The starting design was an antibody Fv directed at a peptidase S24/S26A/S26B/S26C domain-containing protein from Gammaproteobacteria.

Target sequence: MSPISLQVLGDSMAPEFPDGCVVVSEPAGAVHDGCYVIADYKGETILRQLRLTAGEWYLEPLNSKYPHLKIDGPENIRGIVIQRAGRRRADRRSYL

Starting Fv: VH: EVQLVESGGGLVQPKGSLKLSCATSGFTFKDYSMHWVRQAPGKDLEWVARIRSKDLLSATYYAASVKDRITISRDDSQSMLYLEMNSLRSEDTAMYYCVRNNATSPFTSFAFWGQGTTLTVSS VL: EIQMTQTTSSLSASLGDRVTISCRASQDVFNYLNWYQQQPDGAVKLLIYYSSRLHSGVPSRFSGSGSGTDYSLTITNLEQEDIATYFCQQSTYREITFGGGTKLEIK

Here is the predicted structure of the unmutated complex.
């Protein structure tokens, strides 16, 4: 299975994932609470933090001006983010 | 039945302005991303702008070629999509399509297209 | 911006034939690649999304394949109604871009 990339649109995940940054993900396998995911929501593919609370699945922004989005389950998850790419070395990060 | 009906095209002089409209029906408009796609005579399809669903704060994004001259907007209460264009140029001459995304597919795919409205920028 | 290239601009084939239309991206689009049919009157329809998934109502003689930068649309058992221009389109990146199109004509 090949890695998936997404260019982040907008500031919903700022400051950790600024507008225009590229994230690299692996195809969704076992997800966990707090991981960053590439997910489908209403025909858009977006970057969010996954929250698993009391059997409920939420896509949460890091920027508090954006809403928490309820989803039906793992079928919305396209990938688990493993890297944030960056032109500068200081802007690159790994996530596991 | 999903319907997308564009209007407001016509003949405009260079540096003029025009506002295109798209009347939509047959779906819950606020839940969908909407786009404008254009095609100059004999040319490729060109994506112009998107406006996301209400839950994604109706965020807007533009092709670099039209940035700062074009504004996409929506009226969710009336199920209307708009494209306001300013400082028109000859290269803006095209058929303009109102397009709705496919809410059930990964990434943006354009499942529904209007019939288009023609904008002609005179010499 | 990412460029989508369809090197064949025009293709001629016979009824009943199998044809393949190619699309190459300037960088990986991770299967977020769609195919469209544009009729001679300008009407546009989605055929394939996510590289290989058939859109509702599209005949099964249409299929898509590929990965990375190289993608293909295959039409089997060509019918008269398949006279159209076919476009690929990527939606992976901020700038959504289309290929230049491949015009299909039936001999």
């Amino acid at each position: 299975m090949s890695p998936i990339s997404l260019q982040v649109l907008g500031d919903s995940m700022a400051p950790e994932f600024p507008d225009g940054c590229v994230v690299v993900s692996e195809p969704a396998g076992a997800v966990h609470d707090g991981c960053y995911v590439i997910a489908d929501y209403k025909g858009e593919t977006i970057l969010r933090q996954l929250r698993l609370t009391a059997g409920e699945w939420y896509l949460e922004p890091l920027n508090s001006k954006y809403p928490h989005l309820k989803i039906d389950g793992p079928e919305n998850i396209r990938g688990i983010v493993i890297q944030r790419a960056g032109r500068r070395r200081a802007d690159r990060r790994s996530y596991l | 039945e999903v319907q997308l009906v564009e209007s407001g095209g016509g003949l405009v002089q260079p540096k003029g302005s025009l506002k295109l409209s798209c009347a939509t029906s047959g779906f819950t408009f606020k839940d969908y991303s909407m786009h404008w796609v254009r095609q100059a005579p004999g040319k490729d399809l060109e994506w112009v702008a998107r406006i996301r669903s209400k839950d994604l704060l109706s965020a807007t994004y533009y092709a670099a070629s039209v940035k700062d001259r074009i504004t996409i907007s929506r009226d969710d209460s009336q199920s209307m999509l708009y494209l306001e264009m300013n400082s028109l140029r000859s290269e803006d001459t095209a058929m303009y399509y109102c397009v709705r995304n496919n809410a059930t597919s990964p990434f943006t795919s354009f499942a529904f297209w209007g019939q288009g409205t023609t904008l002609t920028v005179s010499s | 911006e990412i460029q989508m290239t369809q090197t064949t601009s025009s293709l001629s084939a016979s009824l009943g034939d199998r044809v393949t239309i190619s699309c190459r991206a300037s960088q990986d689009v991770f299967n977020y690649l769609n195919w469209y049919q544009q009729q001679p009157d300008g009407a546009v329809k989605l055929l394939i999304y996510y590289s290989s998934r058939l859109h509702s109502g599209v005949p099964s003689r249409f299929s898509g394949s590929g990965s990375g930068t190289d993608y293909s649309l295959t039409i089997t058992n060509l019918e008269q109604e398949d006279i159209a221009t076919y476009f690929c389109q990527q939606s992976t990146y901020r700038e959504i871009t289309f290929g230049g199109g491949t015009k299909l004509e039936i001999k």

Numbering is sequential along each chain; H: and L: mark the heavy and light chains, and unprefixed residues belong to the target. All structures and binding changes came from a prediction model, with nothing measured in the lab.

The heavy chain surrounded the target's Tyr41–Thr45 turn. H:Arg50 and H:Arg52 formed salt bridges with Glu44, while H:Asp31 and H:Asp55 paired with Lys42. The light chain lay along the N-terminal stretch, with L:Phe30 against Ile4 and Ser5. This design was the first reference, meaning the best so far, on which candidates were built and against which they were judged.

## Candidate 1

H:Ala111Gly with L:Phe30Tyr left predicted binding about the same. H:111, in CDR-H3, had no stable target contact as either residue. In CDR-L1, the tyrosine kept Ser5 but lost Ile4, so the added hydroxyl brought no evident benefit here.

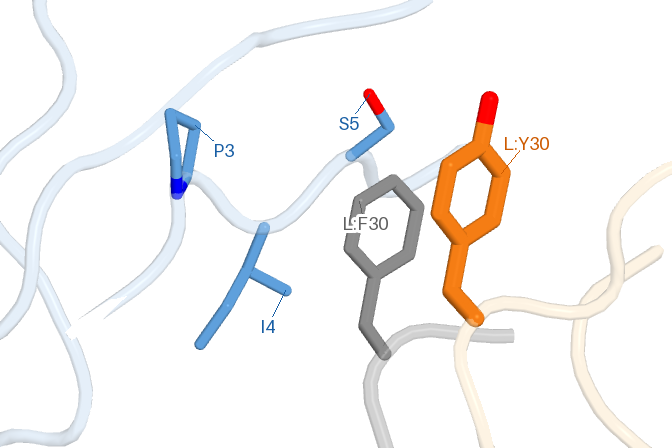
L:Phe30Tyr beside Pro3, Ile4 and Ser5, with the old side chain gray, the new one orange and target residues blue. Here and below, any dashes link polar atoms that lie close in one sampled model; the discussion ignores those that don't recur across predictions.

## Candidate 2

L:Arg94Lys made no real difference to predicted affinity. This CDR-L3 position kept its salt bridge with Asp19 and its packing on Leu9, while a backbone hydrogen bond to Gln7 gave way to packing. Either long, positive side chain apparently served.

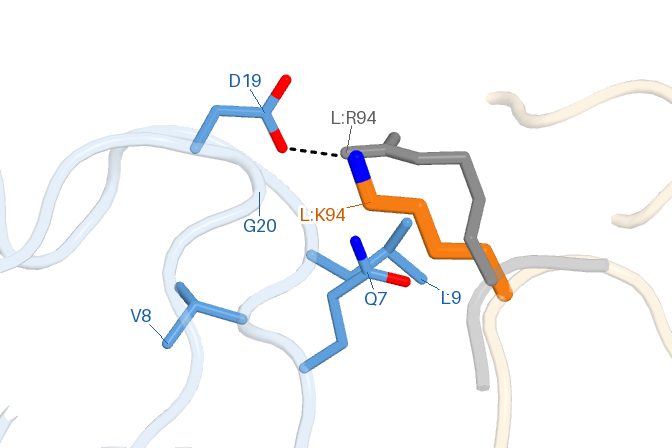
L:Arg94Lys with Gln7, Leu9 and Asp19.

## Candidate 3

H:Leu56Val plus H:Asn101Arg was predicted to diminish binding. In CDR-H2, leucine had reached Tyr41, Glu44 and Ile46, whereas the shorter valine met only Glu44. In CDR-H3, arginine kept asparagine's hydrogen bond to the Gly43 backbone but lost the one to Lys42. The H:Arg50–Glu44 salt bridge also disappeared. Reduced hydrophobic packing or a bulky cation near Lys42 could each have contributed.

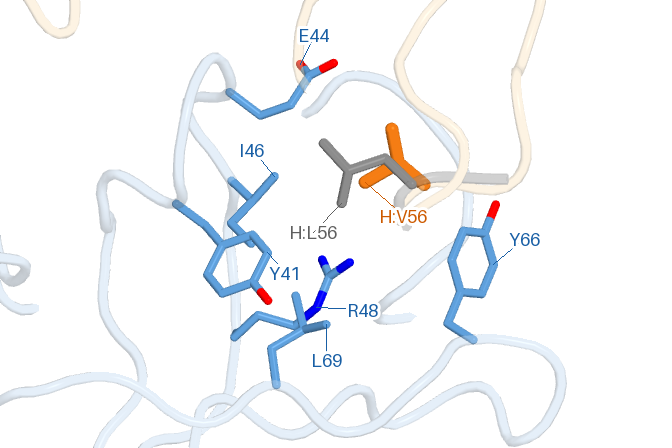
H:Leu56Val with Tyr41, Glu44 and Ile46.

## Candidate 4

With H:Ala103Leu and H:Thr108Ser, both in CDR-H3, computed binding held level. Leucine lost the backbone hydrogen bond that alanine had made with Gly43, and H:108 only grazed the turn before and after. H:Arg50 lost its salt bridge, but new contacts, including H:Arg52 with the Leu9 backbone, may have compensated.

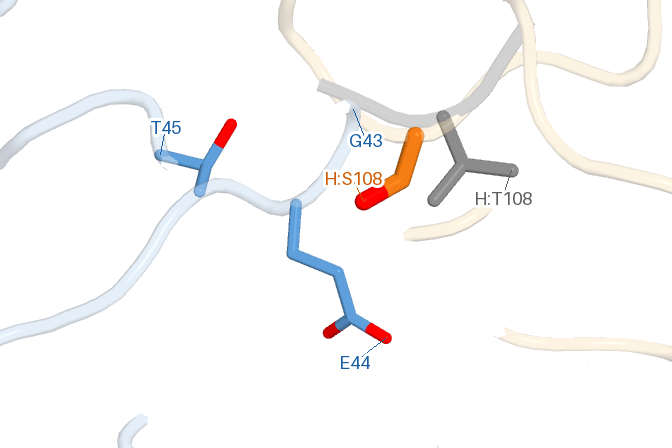
H:Thr108Ser beside Gly43, Glu44 and Thr45.

## Candidate 5

H:Phe107Leu with L:Tyr93Phe was neither favored nor disfavored by the calculation. Leucine preserved CDR-H3's packing on Leu6 and Thr45, though the backbone hydrogen bond to Thr45 went. In CDR-L3, phenylalanine settled against Gln7, which tyrosine had only brushed. An aromatic ring seemed dispensable at H:107.

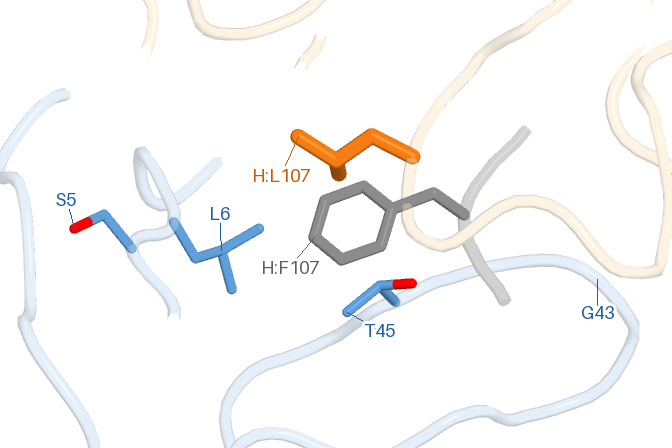
H:Phe107Leu with Leu6 and Thr45.

## Candidate 6

H:Arg50Thr and L:Phe30Ile left predicted affinity essentially unchanged. Threonine, in CDR-H2, was uncharged and scarcely reached Glu44, so that salt bridge was lost. Isoleucine kept Ile4 and exchanged Ser5 for Arg78. The bridge may have been expendable because H:Arg52 still paired with Glu44.

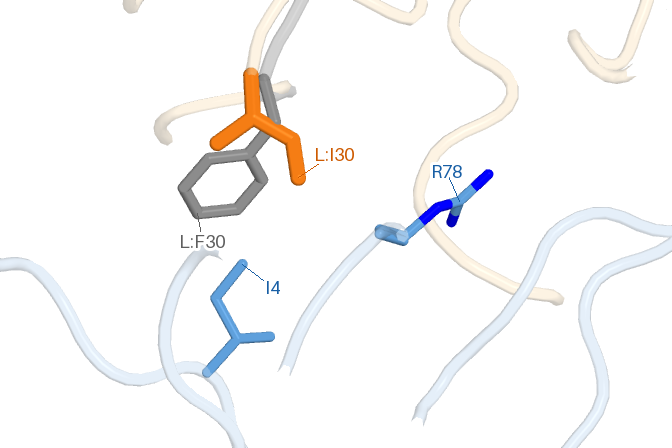
L:Phe30Ile with Ile4 and Arg78, the old binder laid onto the new pose.

## Candidate 7

H:Ser33Asp together with H:Ala103Gln sent computed binding sharply down. No reliable binding pose emerged, so new contacts could not be read. The CDR-H1 serine had hydrogen-bonded to Glu44, and aspartate would put a negative charge beside that carboxylate. Since H:103 had accepted leucine in candidate 4, repulsion was the likelier cause, although glutamine was not tested alone.

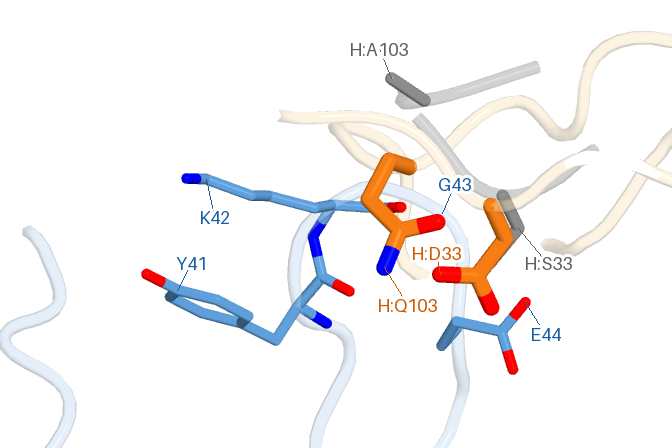
H:Ser33Asp and H:Ala103Gln near Lys42, Gly43 and Glu44, the variant laid onto the earlier design's pose.

## Candidate 8

H:Arg50Lys with L:Thr92Asn was predicted to boost binding. Lysine retained the Glu44 salt bridge and also packed against that residue. In CDR-L3, threonine had hardly touched Ser5 and Gln7, whereas asparagine hydrogen-bonded to Arg78, a natural partner for its amide oxygen.

The wider interface shifted too: H:Pro106 met Asp40, and H:Phe107 now lay against Asp40 and Glu75. Either change could have driven the gain, and both were carried into the new reference.

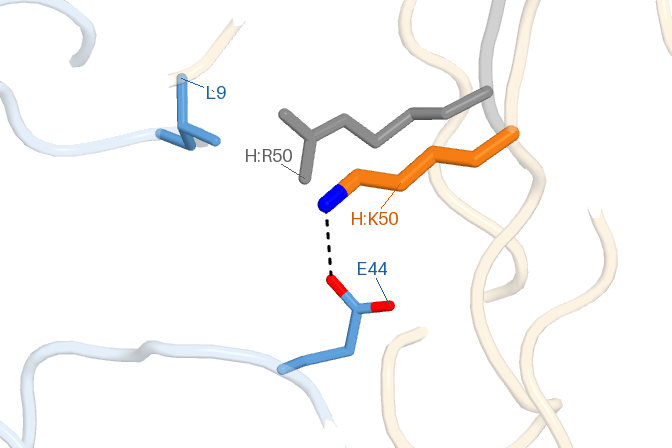
H:Arg50Lys with Leu9 and Glu44.

## Candidate 9

H:Leu56Pro plus L:Phe30Ile greatly decreased predicted affinity. The model could not place the Fv with confidence. Proline would remove leucine's reach to Tyr41, Glu44 and Ile46 and could distort CDR-H2. It was the stronger suspect, because isoleucine at L:30 had been tolerated in candidate 6, albeit on the earlier reference.

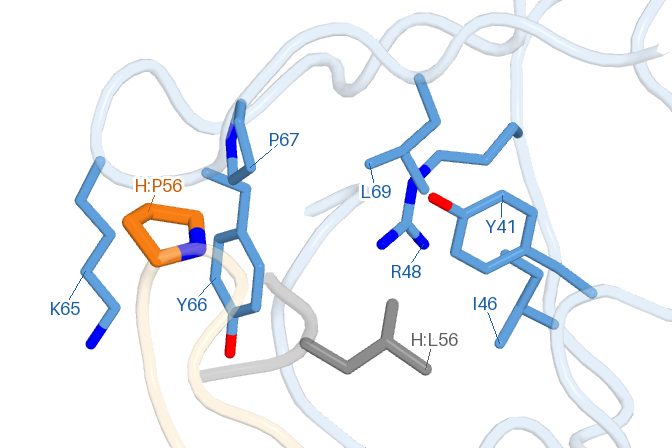
H:Leu56Pro near Tyr41 and Ile46, the variant laid onto the earlier design's pose.

## Candidate 10

After H:Ser105Ala and H:Phe107Thr, computed binding stayed about where it was. H:105 remained at the fringe near Gly43. The small threonine gave up phenylalanine's packing on Asp40 and Glu75, while H:Asp31 regained packing on Lys42 and H:Leu57 on Pro67. As in candidate 5, the ring appeared replaceable.

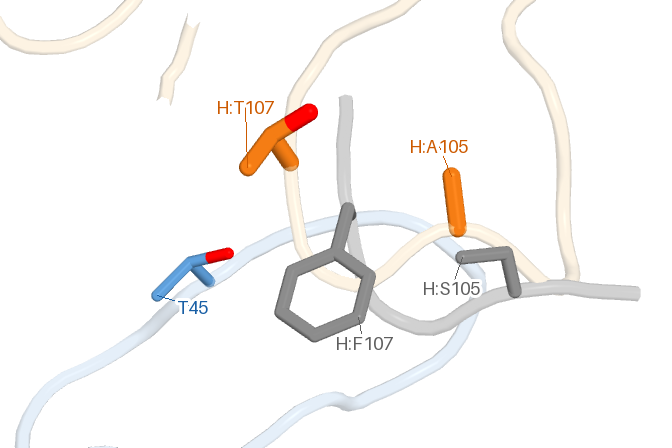
H:Phe107Thr and H:Ser105Ala with Thr45, the old binder laid onto the new pose.

## Candidate 11

H:Thr108Ser with L:Arg94Asn increased predicted affinity. Serine packed against Gly43, replacing threonine's hydrogen bond to that backbone. Asparagine kept the Leu9 contact, and since L:Arg94 no longer paired with Asp19 in the reference, removing its charge cost no salt bridge. H:Ala103 gained Lys42 and H:Pro106 gained Asn76, but other contacts were lost.

These exchanges did not clearly explain the gain, and the same serine had been part of a neutral pair in candidate 4. Both changes were kept in the reference.

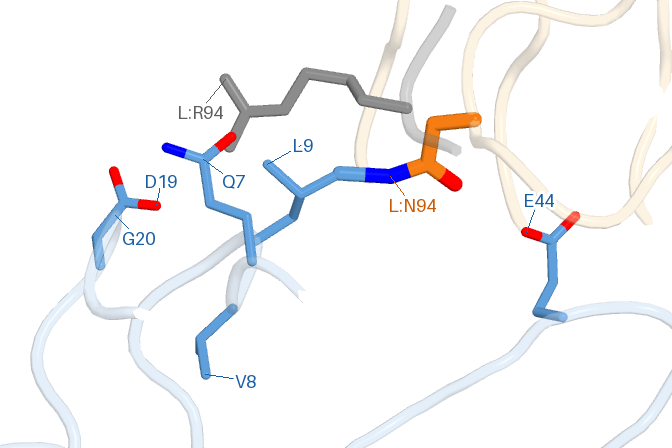
L:Arg94Asn with Gln7, Leu9 and Asp19.

## Candidate 12

H:Asp31Asn and L:Phe30Leu had no clear effect on predicted binding. H:31, in CDR-H1, now held Lys42 through a backbone hydrogen bond, which asparagine preserved without needing a charge. Leucine covered Ile4 as phenylalanine had.

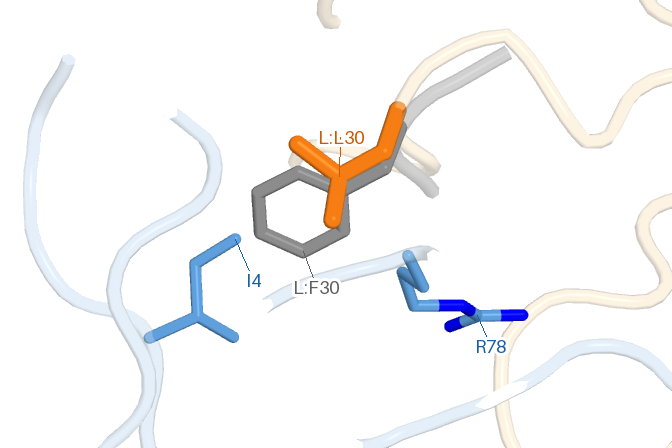
L:Phe30Leu with Ile4 and Arg78.

## Candidate 13

L:Phe30Tyr, this time alone, was favored by the calculation. Tyrosine packed on Ile4 just as phenylalanine had, with no hydrogen bond evident for its hydroxyl. The new contacts were on the heavy chain: H:Asp55 packed on Lys42, H:Leu56 recovered Ile46, and H:Asn101 hydrogen-bonded to the Gly43 backbone.

This suggested a subtle reseating of the Fv. The absence of a gain in candidate 1 may have reflected the earlier pose or the accompanying glycine. This design became the reference.

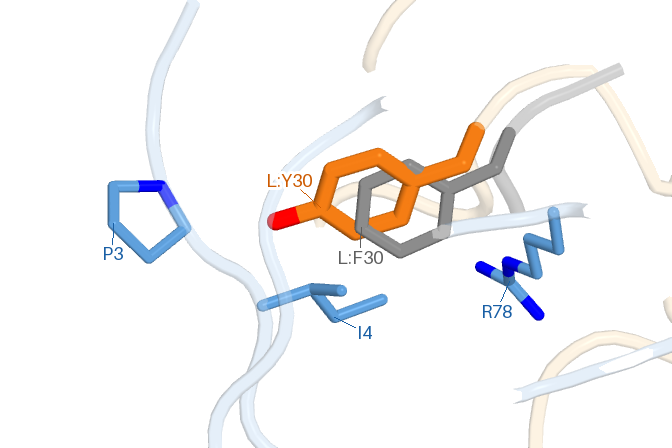
L:Phe30Tyr with Pro3, Ile4 and Arg78.

## Candidate 14

H:Ser33Tyr with L:Tyr32Gly was predicted to diminish binding severely. The new tyrosine still hydrogen-bonded to Glu44 and also touched Lys42, but H:Lys50 and H:Arg52 stopped packing on Glu44, suggesting crowding. In CDR-L1, glycine erased L:Tyr32's hydrogen bonds and packing with Asp40 and Arg78. Either disruption could have been costly.

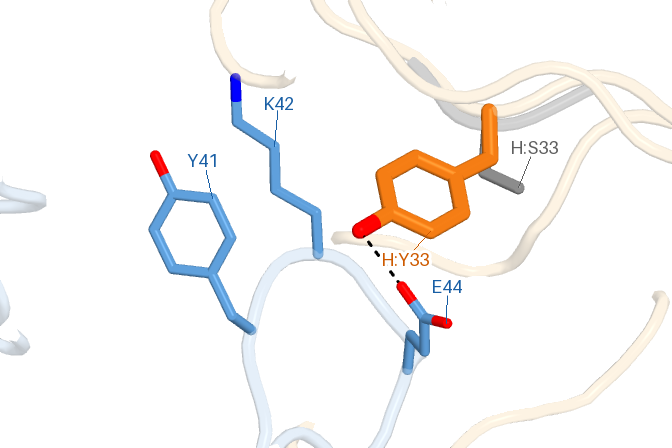
H:Ser33Tyr with Tyr41, Lys42 and Glu44.

## Candidate 15

H:Arg52Asp alone drove computed binding far down. This CDR-H2 position went from a salt bridge with Glu44 to a like charge beside it, and H:Ser33 lost its hydrogen bond there. New bonds to Glu44 from H:His35 and H:Asn101 evidently could not offset the lost attraction and probable repulsion.

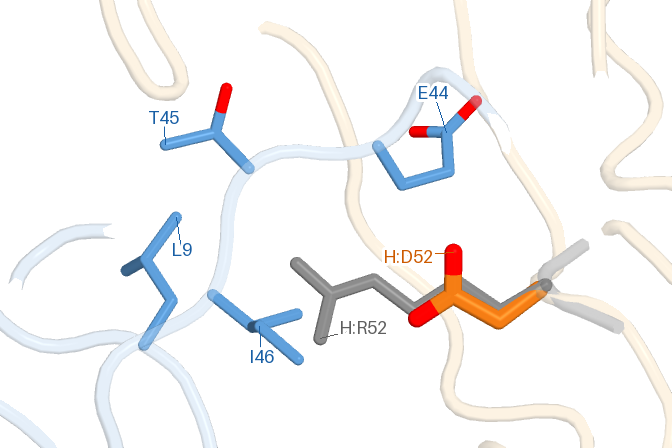
H:Arg52Asp with Leu9, Glu44, Thr45 and Ile46.

## The final design

Candidate 13 was best overall, with a confidently modelled interface and predicted binding far above the start. It carried H:Arg50Lys, H:Thr108Ser, L:Phe30Tyr, L:Thr92Asn and L:Arg94Asn.

Final Fv: VH: EVQLVESGGGLVQPKGSLKLSCATSGFTFKDYSMHWVRQAPGKDLEWVAKIRSKDLLSATYYAASVKDRITISRDDSQSMLYLEMNSLRSEDTAMYYCVRNNATSPFSSFAFWGQGTTLTVSS VL: EIQMTQTTSSLSASLGDRVTISCRASQDVYNYLNWYQQQPDGAVKLLIYYSSRLHSGVPSRFSGSGSGTDYSLTITNLEQEDIATYFCQQSNYNEITFGGGTKLEIK

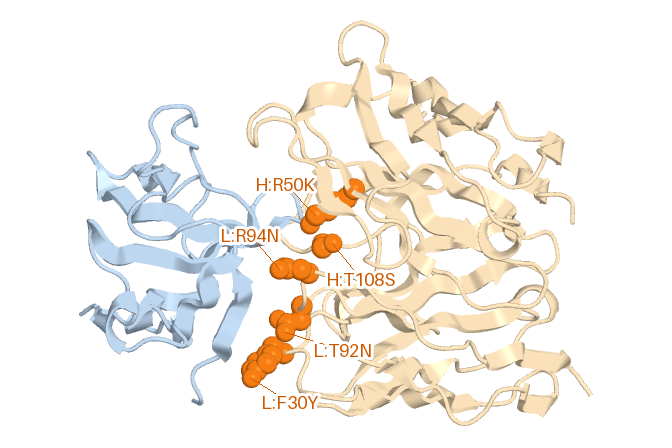
The final complex, with the target pale blue, the binder pale orange and side chains that differ from the start as orange spheres.

The predictions favor surrounding Glu44 with positive and small polar side chains: H:Arg52, the more replaceable H:Lys50, and H:Ser33. Beside these, they favor H:Asp55 paired with Lys42, a full-length leucine at H:56 covering Tyr41 and Ile46, and H:Asn101 bonding to the Gly43 backbone. On the light chain, the preferred arrangement has L:Tyr32 spanning Asp40 and Arg78, L:Asn92 bonding to Arg78, and L:Tyr30 over Ile4. H:31, H:107 and L:94 appear more forgiving.

The clearest thing to avoid is negative charge next to Glu44. Bulk at H:33, valine or proline at H:56, arginine at H:101 and glycine at L:32 also look unfavorable, though each was tested only alongside another change.